Researcher: This site on a Magnetobacterium nucleotidyltransferase mixes hydrophobic helix side chains with charged neighbours and exposed loop backbone. An antibody has to cover the greasy parts while compensating polar groups for the water they lose.

The target sequence: MKDIDRIKQILNESQKELKERFGVTGIGIIGSFARGEQTPESDLDVLVSMDISVSLLEWAGAVNYLSTLLGIKVDVVPVQDIRPELKQTIMQEVIPL

The starting Fv: VH: QVQLVQSGAEVKKPGESVKVSCKASGYGSTRYAIHWVRQAPGQGLEWMGWIFIANGNTQYNEKFKGRVTITADKSTSTAYMELSSLRSEDTAVYYCARLSVFDGYWGQGTTVTVSS VL: DIQMTQSPSSLSASVGDRVTITCKASQNVYSHLAWYQQKPGKAPKLLISSATNLQSGVPSRFSGSGSGTDFTLTISSLQPEDFATYFCQQHGPNSVTFGQGTKVEIK

Backbone model:
Amino acid sequence: MKDIDRIKQILNESQKELKERFGVTGIGIIGSFARGEQTPESDLDVLVSMDISVSLLEWAGAVNYLSTLLGIKVDVVPVQDIRPELKQTIMQEVIPL
Amino acid sequence: QVQLVQSGAEVKKPGESVKVSCKASGYGSTRYAIHWVRQAPGQGLEWMGWIFIANGNTQYNEKFKGRVTITADKSTSTAYMELSSLRSEDTAVYYCARLSVFDGYWGQGTTVTVSS
Amino acid sequence: DIQMTQSPSSLSASVGDRVTITCKASQNVYSHLAWYQQKPGKAPKLLISSATNLQSGVPSRFSGSGSGTDFTLTISSLQPEDFATYFCQQHGPNSVTFGQGTKVEIK
Repeated sequence: MKDIDRIKQILNESQKELKERFGVTGIGIIGSFARGEQTPESDLDVLVSMDISVSLLEWAGAVNYLSTLLGIKVDVVPVQDIRPELKQTIMQEVIPL
Repeated sequence: QVQLVQSGAEVKKPGESVKVSCKASGYGSTRYAIHWVRQAPGQGLEWMGWIFIANGNTQYNEKFKGRVTITADKSTSTAYMELSSLRSEDTAVYYCARLSVFDGYWGQGTTVTVSS
Repeated sequence: DIQMTQSPSSLSASVGDRVTITCKASQNVYSHLAWYQQKPGKAPKLLISSATNLQSGVPSRFSGSGSGTDFTLTISSLQPEDFATYFCQQHGPNSVTFGQGTKVEIK
């Protein structure tokens, strides 16, 4: 099973947990993993929708948790942090889960 | 093939520090988290923290209250765990491990003996 | 922290017996539980990941079940080489914790 397929499987299986623990309401893979351009040193970039009441501490907790859960460094990008001029490009590239 | 090779056994006195190394090899060896876990004689396993070798990000077990420092050298794919202000109860086998929901690869262990 | 409590702490059984070891989490750990075998002087060996996933090279007499807070490791027909201590491990948002271990002795 390719790395991307394993990651997709784990994230799909964990969506209920991510919602219950961290308020994650949507999740998708972006960046080099979505484009098939990842290297052995690539971080996993993940686009998330979160409850707007999520604190900075809860945010850091979610990033750390996803990283340890998957066993690789994860960079989490909140949908609200996408610059408006890039949003269409990112949403067309995202692998939704 | 994932492989974790640790430094050799250490004998220390109370109040000293010990630094154990863990060299990781195999595909993508710097992008995975390396955990440190210890086991006192006849006891269970105790998680100490983790590091990503690639960027140095860490998380620690709060029980150690700043006594443990986990670092990495990306150029050699090596993680380090330093435990300071040693006490006799720190006598244990110290393991590095690559843990996730899929995997559990362990180093061979490093025996640290703290005796007065 | 999430505490993992194993039962029993030790047991004795005969070759061929069915052995059951349980692990209880103090909080919901979903399916993020692993089972390890450890023999004296050796590092732990992963048997089962994600509560139920048997690792490559592990005999099929080992199986795992459960989710949430209650988990079970079963050895369907105990063999002499199964003398060891068994640990559960959870993978949570703030820490990794282990059960205290179950020593299995062959009669």

Modeller: Every structure and binding effect discussed here is computed, and none is measured. Numbering is sequential along each chain. Antibody residues carry VH or VL, and unprefixed residues are the target's.

Researcher: What happens with VH Thr30→Gly, VH Asn57→Pro and VL Gly92→Tyr? The first only grazes Glu41, the second Lys73, and the third Tyr65 and Thr68.

Modeller: The variant is predicted to bind far worse, with no reliable placement on the target, so the starting design remains the incumbent. Each mutation adds or removes glycine or proline, which may disturb loop shape.

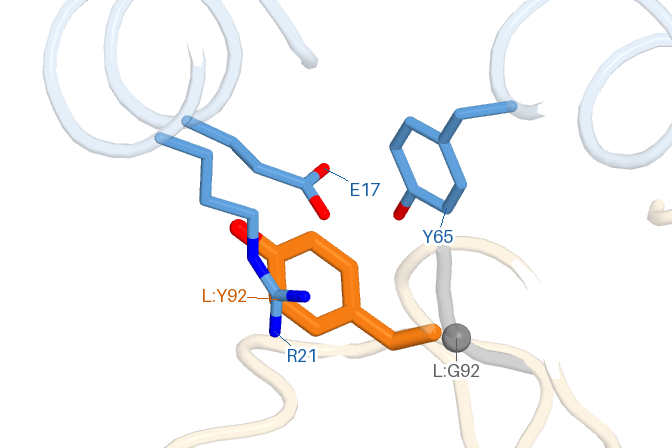
VL Gly92→Tyr is overlaid on the earlier pose near Glu17, Arg21 and Tyr65, with the old residue gray, the new orange and the target's residues blue. Each close-up shows one of several predicted models, with close polar atoms joined by dashes; the text follows the consensus of the predictions, so the two can differ.

Researcher: And VH Arg31→Asn, VH Phe52→Ile and VL Asn53→Tyr? The arginine forms a salt bridge with Asp3, touches Pro40 and Ile72, and bonds backbone to backbone with Lys73. The phenylalanine covers Ser67 and Gly71 through Lys73, while VL Asn53 has no steady partner.

Modeller: Predicted affinity is higher, and this becomes the incumbent. The pose shifts. VH Asn31 keeps the Lys73 bond and hydrogen-bonds to Asp43 and the backbone of Glu41 and Ser42. VH Ile52 rests on Lys73, and VL Tyr53 on Arg6. A short amide plausibly suits the exposed loop backbone, though the mutations cannot be credited separately.

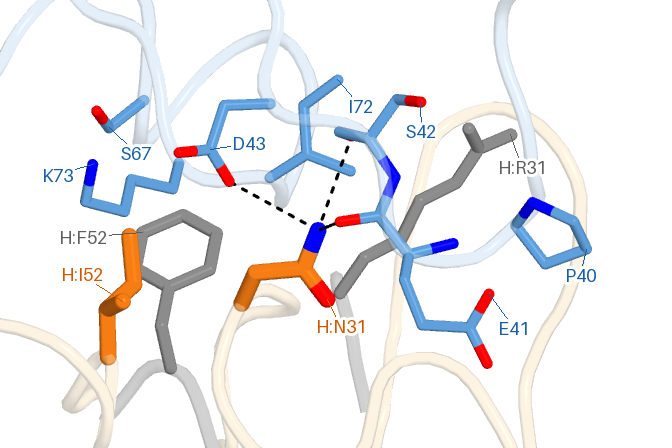
VH Arg31→Asn and VH Phe52→Ile appear with Pro40 through Asp43, Ser67, Ile72 and Lys73.

Researcher: What about VH Tyr32→Gln, VH Ser100→Lys and VL Tyr53→Leu? The old residues lie against Ile72, Gly71 and Arg6, respectively.

Modeller: That is a far poorer predicted binder, without a trustworthy pose. Aromatic surface is lost, and the lysine may be unwelcome near the target's basic N-terminal stretch.

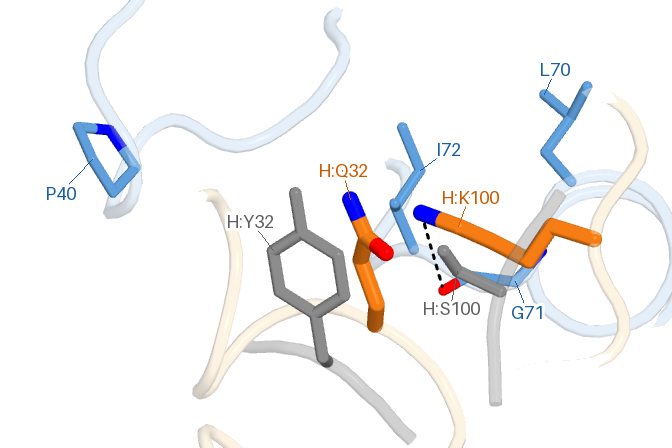
VH Ser100→Lys and VH Tyr32→Gln are shown with Pro40, Leu70, Gly71 and Ile72.

Researcher: Take VH Gln59→Leu, VH Phe102→Tyr and VL His91→Ile. The glutamine hydrogen-bonds to Thr68, the phenylalanine touches Asp3, Arg6 and Ile7, and the histidine meets Leu69 and bonds to the Thr68 backbone.

Modeller: They are predicted to diminish binding. VH Tyr102 contacts Arg6 and Ile10 and bonds to the Leu70 backbone, but the aliphatic replacements give up the Thr68 hydrogen bonds, and VH Asn31 loses its bonds to Glu41 and Asp43. Together, those losses may outweigh the gains.

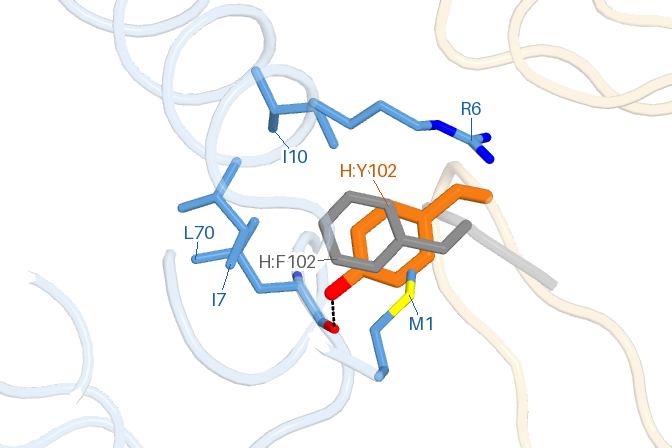
VH Phe102→Tyr is shown near Arg6, Ile7, Ile10 and Leu70, with the old binder overlaid on the new pose.

Researcher: How do VH Asn31→Arg, VL Ser49→Ala and VL Gly92→Ser fare? The asparagine holds the Glu41 loop, the framework serine hydrogen-bonds to Arg6, and the glycine brushes Thr68 and Leu69.

Modeller: Predicted affinity is far lower, and the pose is uncertain. Arginine was accommodated in the starting design, so it may fit the shifted pose poorly, or the VL mutations may be responsible.

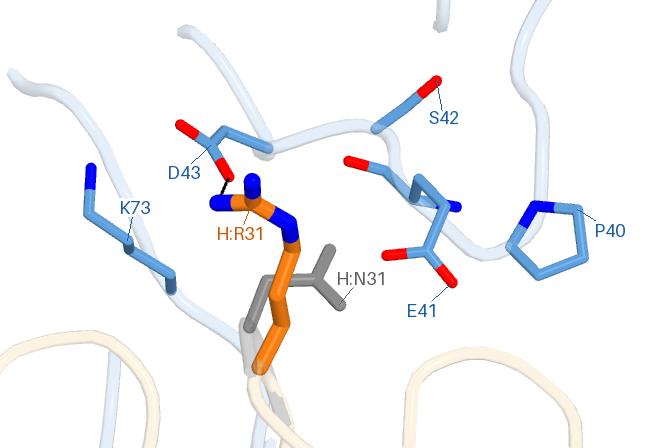
VH Asn31→Arg appears beside Pro40 through Asp43 and Lys73.

Researcher: Consider VL Tyr30→Arg with VL His32→Phe, in CDR-L1. The tyrosine leans on Glu13, while the histidine hydrogen-bonds to it and touches Ile10 and Leu69.

Modeller: The pair is inferior by the score. VL Arg30 gains a salt bridge with Glu17 and a hydrogen bond to Tyr65. VL Phe32 keeps the hydrophobic contacts but loses the Glu13 bond. The ion pair may not repay what is lost, though neither mutation is isolated.

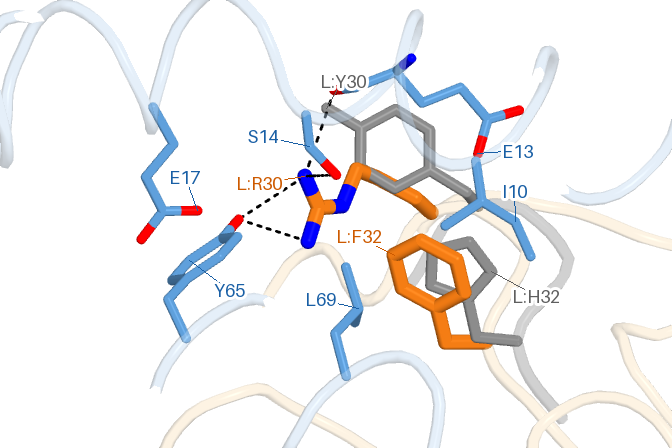
VL His32→Phe and VL Tyr30→Arg are drawn with Ile10, Glu13, Glu17, Tyr65 and Leu69.

Researcher: What of VH Ala54→Tyr and VH Asn55→Trp, where both old residues touch Lys73, plus VL Pro93→Arg, where proline lies on Tyr65?

Modeller: The variant is predicted to bind much worse, and no dependable complex emerges. Large rings may crowd Lys73, and losing proline may loosen CDR-L3.

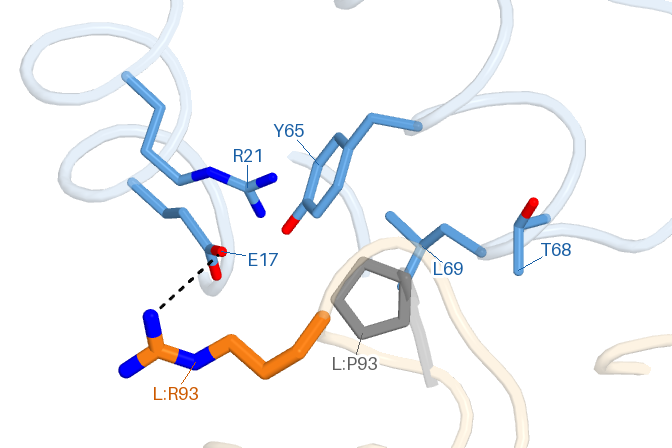
VL Pro93→Arg is shown with Glu17, Arg21, Tyr65, Thr68 and Leu69.

Researcher: And VH Asn55→Asp, VH Ser100→Asp and VL His32→Phe? The asparagine touches Lys73, the serine Gly71, and the histidine Ile10, Glu13 and Leu69.

Modeller: These are predicted to boost binding greatly, and all enter the incumbent. VH Asp100 forms a salt bridge with Lys2 and touches Leu70 and Gly71, while VH Asp55 stays against Lys73. VL Phe32 nestles among Ile10, Glu13, Ser14 and Leu69. Acids near lysines probably help. The phenylalanine also appeared in a losing variant, so it does not ensure a gain.

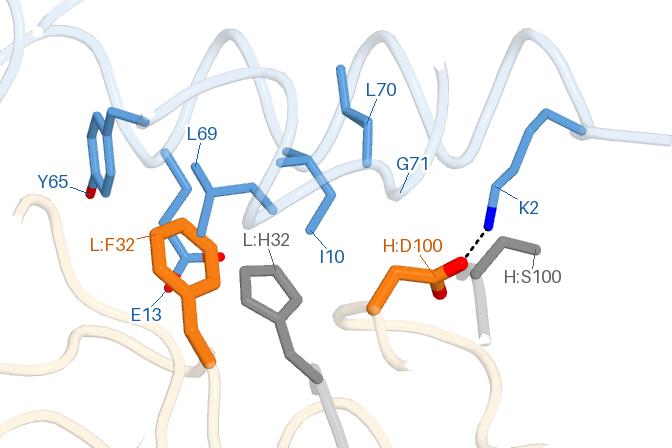
VL His32→Phe and VH Ser100→Asp appear with Lys2, Ile10, Glu13 and Leu69 through Gly71.

Researcher: What follows from VL Phe32→Tyr, in that niche by Ile10 and Leu69, together with VL Tyr53→Leu, whose tyrosine now hydrogen-bonds to Gln9?

Modeller: The variant is far inferior by the score and cannot be placed reliably. Burying a hydroxyl may be costly, and leucine cannot supply the Gln9 bond.

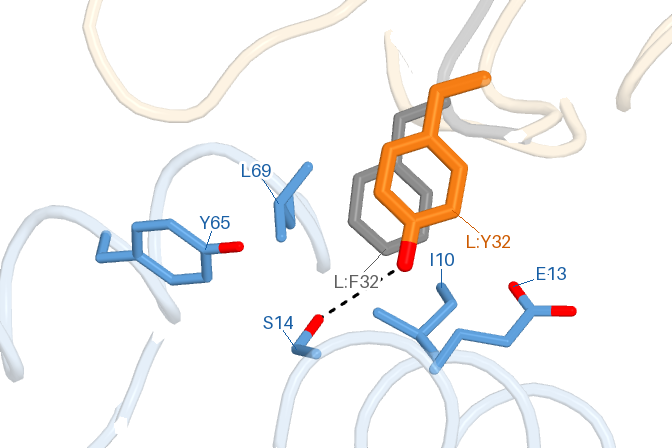
VL Phe32→Tyr is drawn among Ile10, Glu13, Ser14, Tyr65 and Leu69.

Researcher: Take VH Asp100→Ser, VL Tyr30→Arg and VL Tyr53→Asn. The aspartate pairs with Lys2, VL Tyr30 touches Glu13 and bonds to Glu17, and VL Tyr53 bonds to Gln9.

Modeller: Predicted affinity is much lower. VL Arg30 again pairs with Glu17, but VH Ser100 retains only Leu70, and VL Asn53 scarcely reaches Arg6. The lost Lys2 salt bridge and tyrosine contacts probably matter more than the new ion pair.

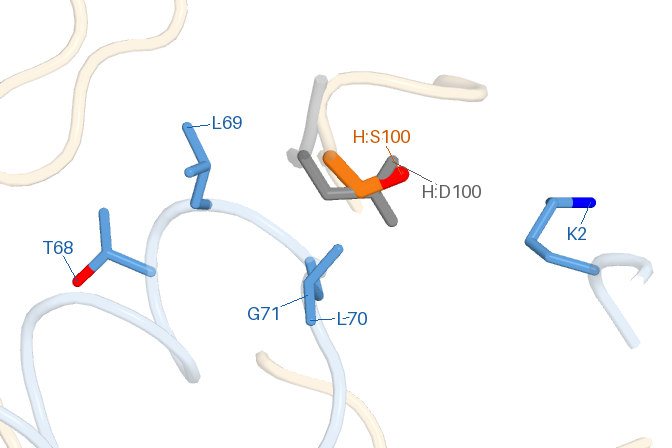
VH Asp100→Ser is shown with Lys2 and Thr68 through Gly71.

Researcher: How about VH Gln59→Leu with VH Phe102→Trp? The glutamine hydrogen-bonds to Thr68, and the CDR-H3 phenylalanine now touches Lys2, Arg6 and Ile10.

Modeller: This is a better predicted binder and becomes the incumbent. VH Trp102 lies across Arg6, Gln9 and Ile10, although VL Tyr53 loses its Gln9 bond. VH Leu59 only skims Asn64 and Thr68. The broader ring may cover the helix better, but its effect cannot be separated from the leucine's.

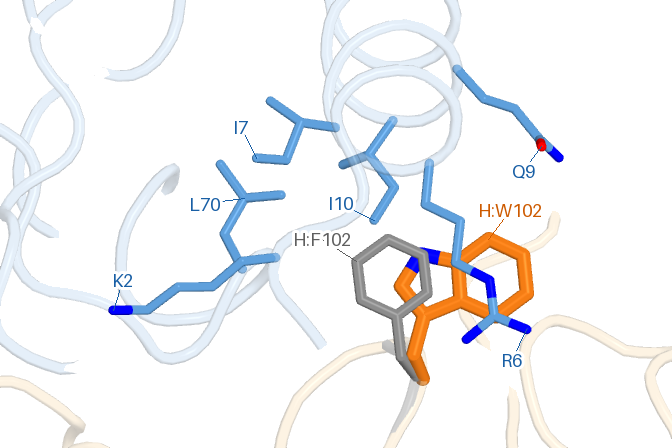
VH Phe102→Trp appears with Lys2, Arg6, Gln9, Ile10 and Leu70.

Researcher: What about VH Asp103→Glu, VL Ser31→Arg and VL Tyr53→Leu? The aspartate has no lasting target contact, the serine hydrogen-bonds to Glu13, and the tyrosine now rests on and bonds to Arg6.

Modeller: They are predicted to diminish binding sharply, leaving the pose unresolved. Arginine may be too long for the serine's place, and leucine again removes a ring and hydroxyl.

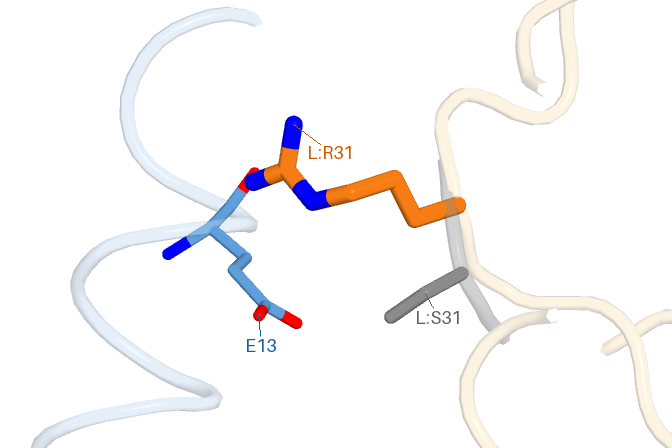
VL Ser31→Arg is drawn beside Glu13.

Researcher: And VH Asn31→Ala, VH Trp50→Thr and VL Tyr30→Arg? The asparagine bonds to the backbone of Pro40 through Ser42, the tryptophan covers Asn64 and Ser67 and bonds to Thr68, and the tyrosine engages Glu13 and Glu17.

Modeller: The variant is a much poorer predicted binder, with no credible docking. Removing an amide and both rings probably weakens several parts of the interface at once.

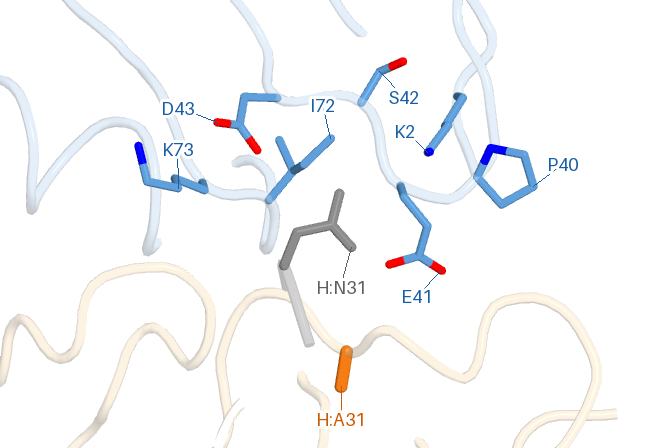
VH Asn31→Ala is overlaid on the earlier pose near Pro40 through Asp43 and Lys73.

Researcher: Consider VH Tyr27→Asp, VH Leu59→Arg and VL Phe32→Leu. The tyrosine touches Pro40, the leucine skims Asn64 and Thr68, and the phenylalanine meets Ile10, Glu13, Ser14 and Leu69.

Modeller: It is predicted to bind far worse. Both VH replacements keep the same partners, but VL Leu32 no longer reaches Glu13 or Ser14, and VH Asn31 loses its bonds to Pro40 and Ser42. Leucine may underfill the niche, and an acid may sit poorly beside the acidic loop.

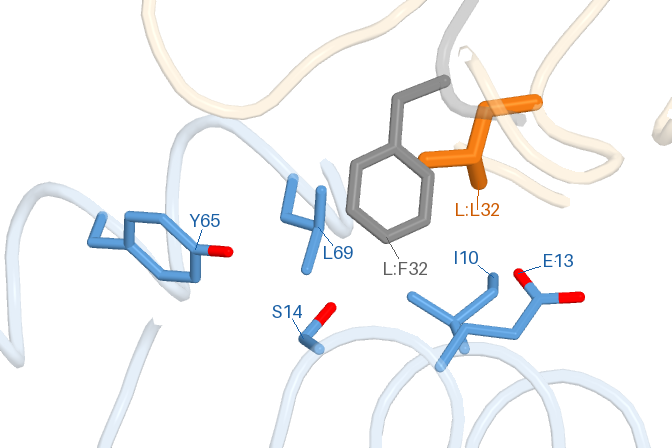
VL Phe32→Leu is shown among Ile10, Glu13, Ser14, Tyr65 and Leu69.

Researcher: What do VH Tyr27→Arg, VH Thr58→Leu and VH Val101→Phe do? The tyrosine touches Pro40, the threonine grazes Asn64, and the valine contacts Ile10 and Leu69, bonding backbone to backbone with the latter.

Modeller: Predicted affinity is far lower. VH Arg27 keeps Pro40, and VH Leu58 has no steady partner. VH Phe101 touches Ile10 and Leu70 and makes a backbone hydrogen bond with Arg6, but loses Leu69. Its bulk may displace CDR-H3.

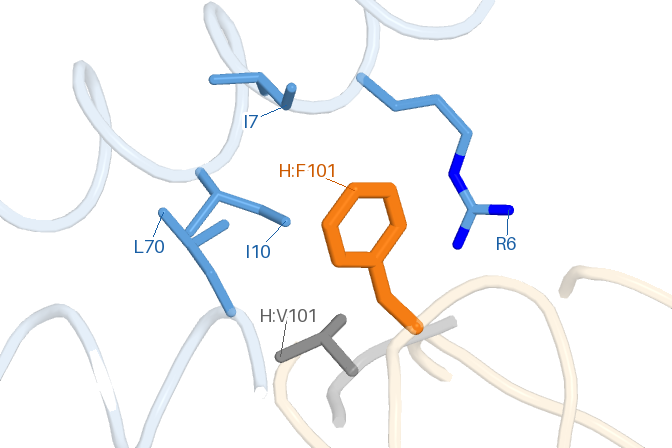
VH Val101→Phe appears near Arg6, Ile7, Ile10 and Leu70, with the old binder overlaid on the new pose.

Researcher: And VH Gly28→His, VH Asn31→Trp and VH Asp55→Ile? The glycine brushes Pro40 and Glu41, the asparagine bonds to that loop, and the aspartate now forms a salt bridge with Lys73.

Modeller: The variant is far inferior by the score and has no reliable pose. Bulky rings may crowd the loop, and isoleucine cannot pair with a charge.

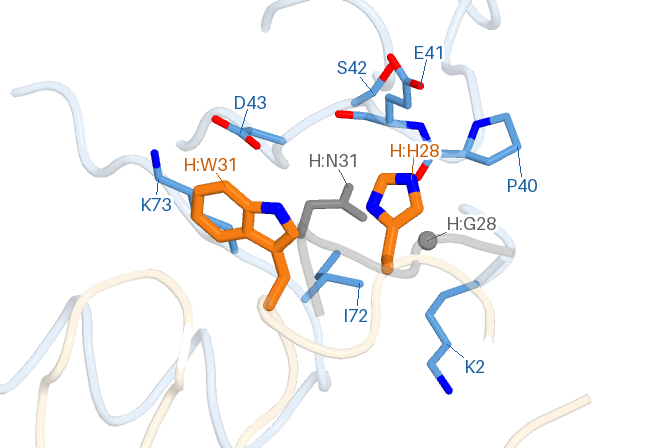
VH Asn31→Trp and VH Gly28→His are drawn with Pro40 through Asp43, Ile72 and Lys73.

Researcher: Which design is best overall?

Modeller: The incumbent carrying VH Arg31→Asn, VH Phe52→Ile, VH Asn55→Asp, VH Gln59→Leu, VH Ser100→Asp, VH Phe102→Trp, VL His32→Phe and VL Asn53→Tyr. It is predicted to bind far better than the start, with a confidently modelled interface.

Its sequence: VH: QVQLVQSGAEVKKPGESVKVSCKASGYGSTNYAIHWVRQAPGQGLEWMGWIIIADGNTLYNEKFKGRVTITADKSTSTAYMELSSLRSEDTAVYYCARLDVWDGYWGQGTTVTVSS VL: DIQMTQSPSSLSASVGDRVTITCKASQNVYSFLAWYQQKPGKAPKLLISSATYLQSGVPSRFSGSGSGTDFTLTISSLQPEDFATYFCQQHGPNSVTFGQGTKVEIK

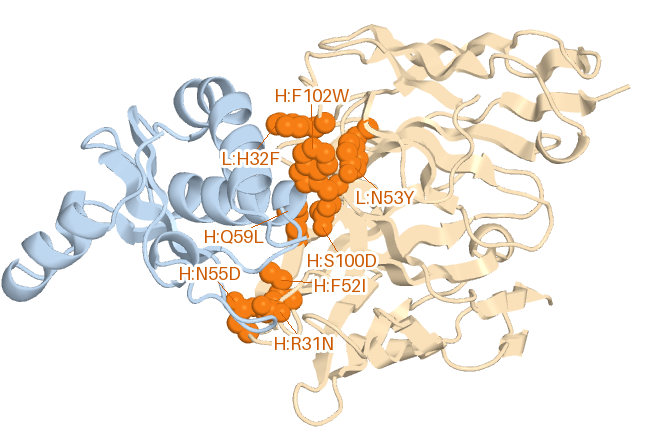
The whole final complex shows the target in pale blue and the binder in pale orange, with side chains that differ from the start as orange spheres.

Researcher: What does this target want from a binder?

Modeller: The mutations came in groups, so individual preferences are inferences. Around Ile10 and Leu69, the predictions favor closely fitted hydrophobic residues: compact VH Val101, broad VH Trp102 and hydroxyl-free VL Phe32. Along the exposed loops, they favor the small amide of VH Asn31 at Pro40 through Ser42, with VH Tyr32 and VH Ala33 against Gly71.

They also favor acids near lysines, VH Asp55 and VH Asp100, although only the former shows a salt bridge in the final model. At the polar rim, they favor rings that both pack and hydrogen-bond: VL Tyr30 at Glu17, VL Tyr53 at Arg6 and VH Trp50 at Thr68. They disfavor combinations that strip those rings, put arginine in CDR-L1 despite the nearby glutamates, or add bulk beside Lys73 and the Pro40 loop.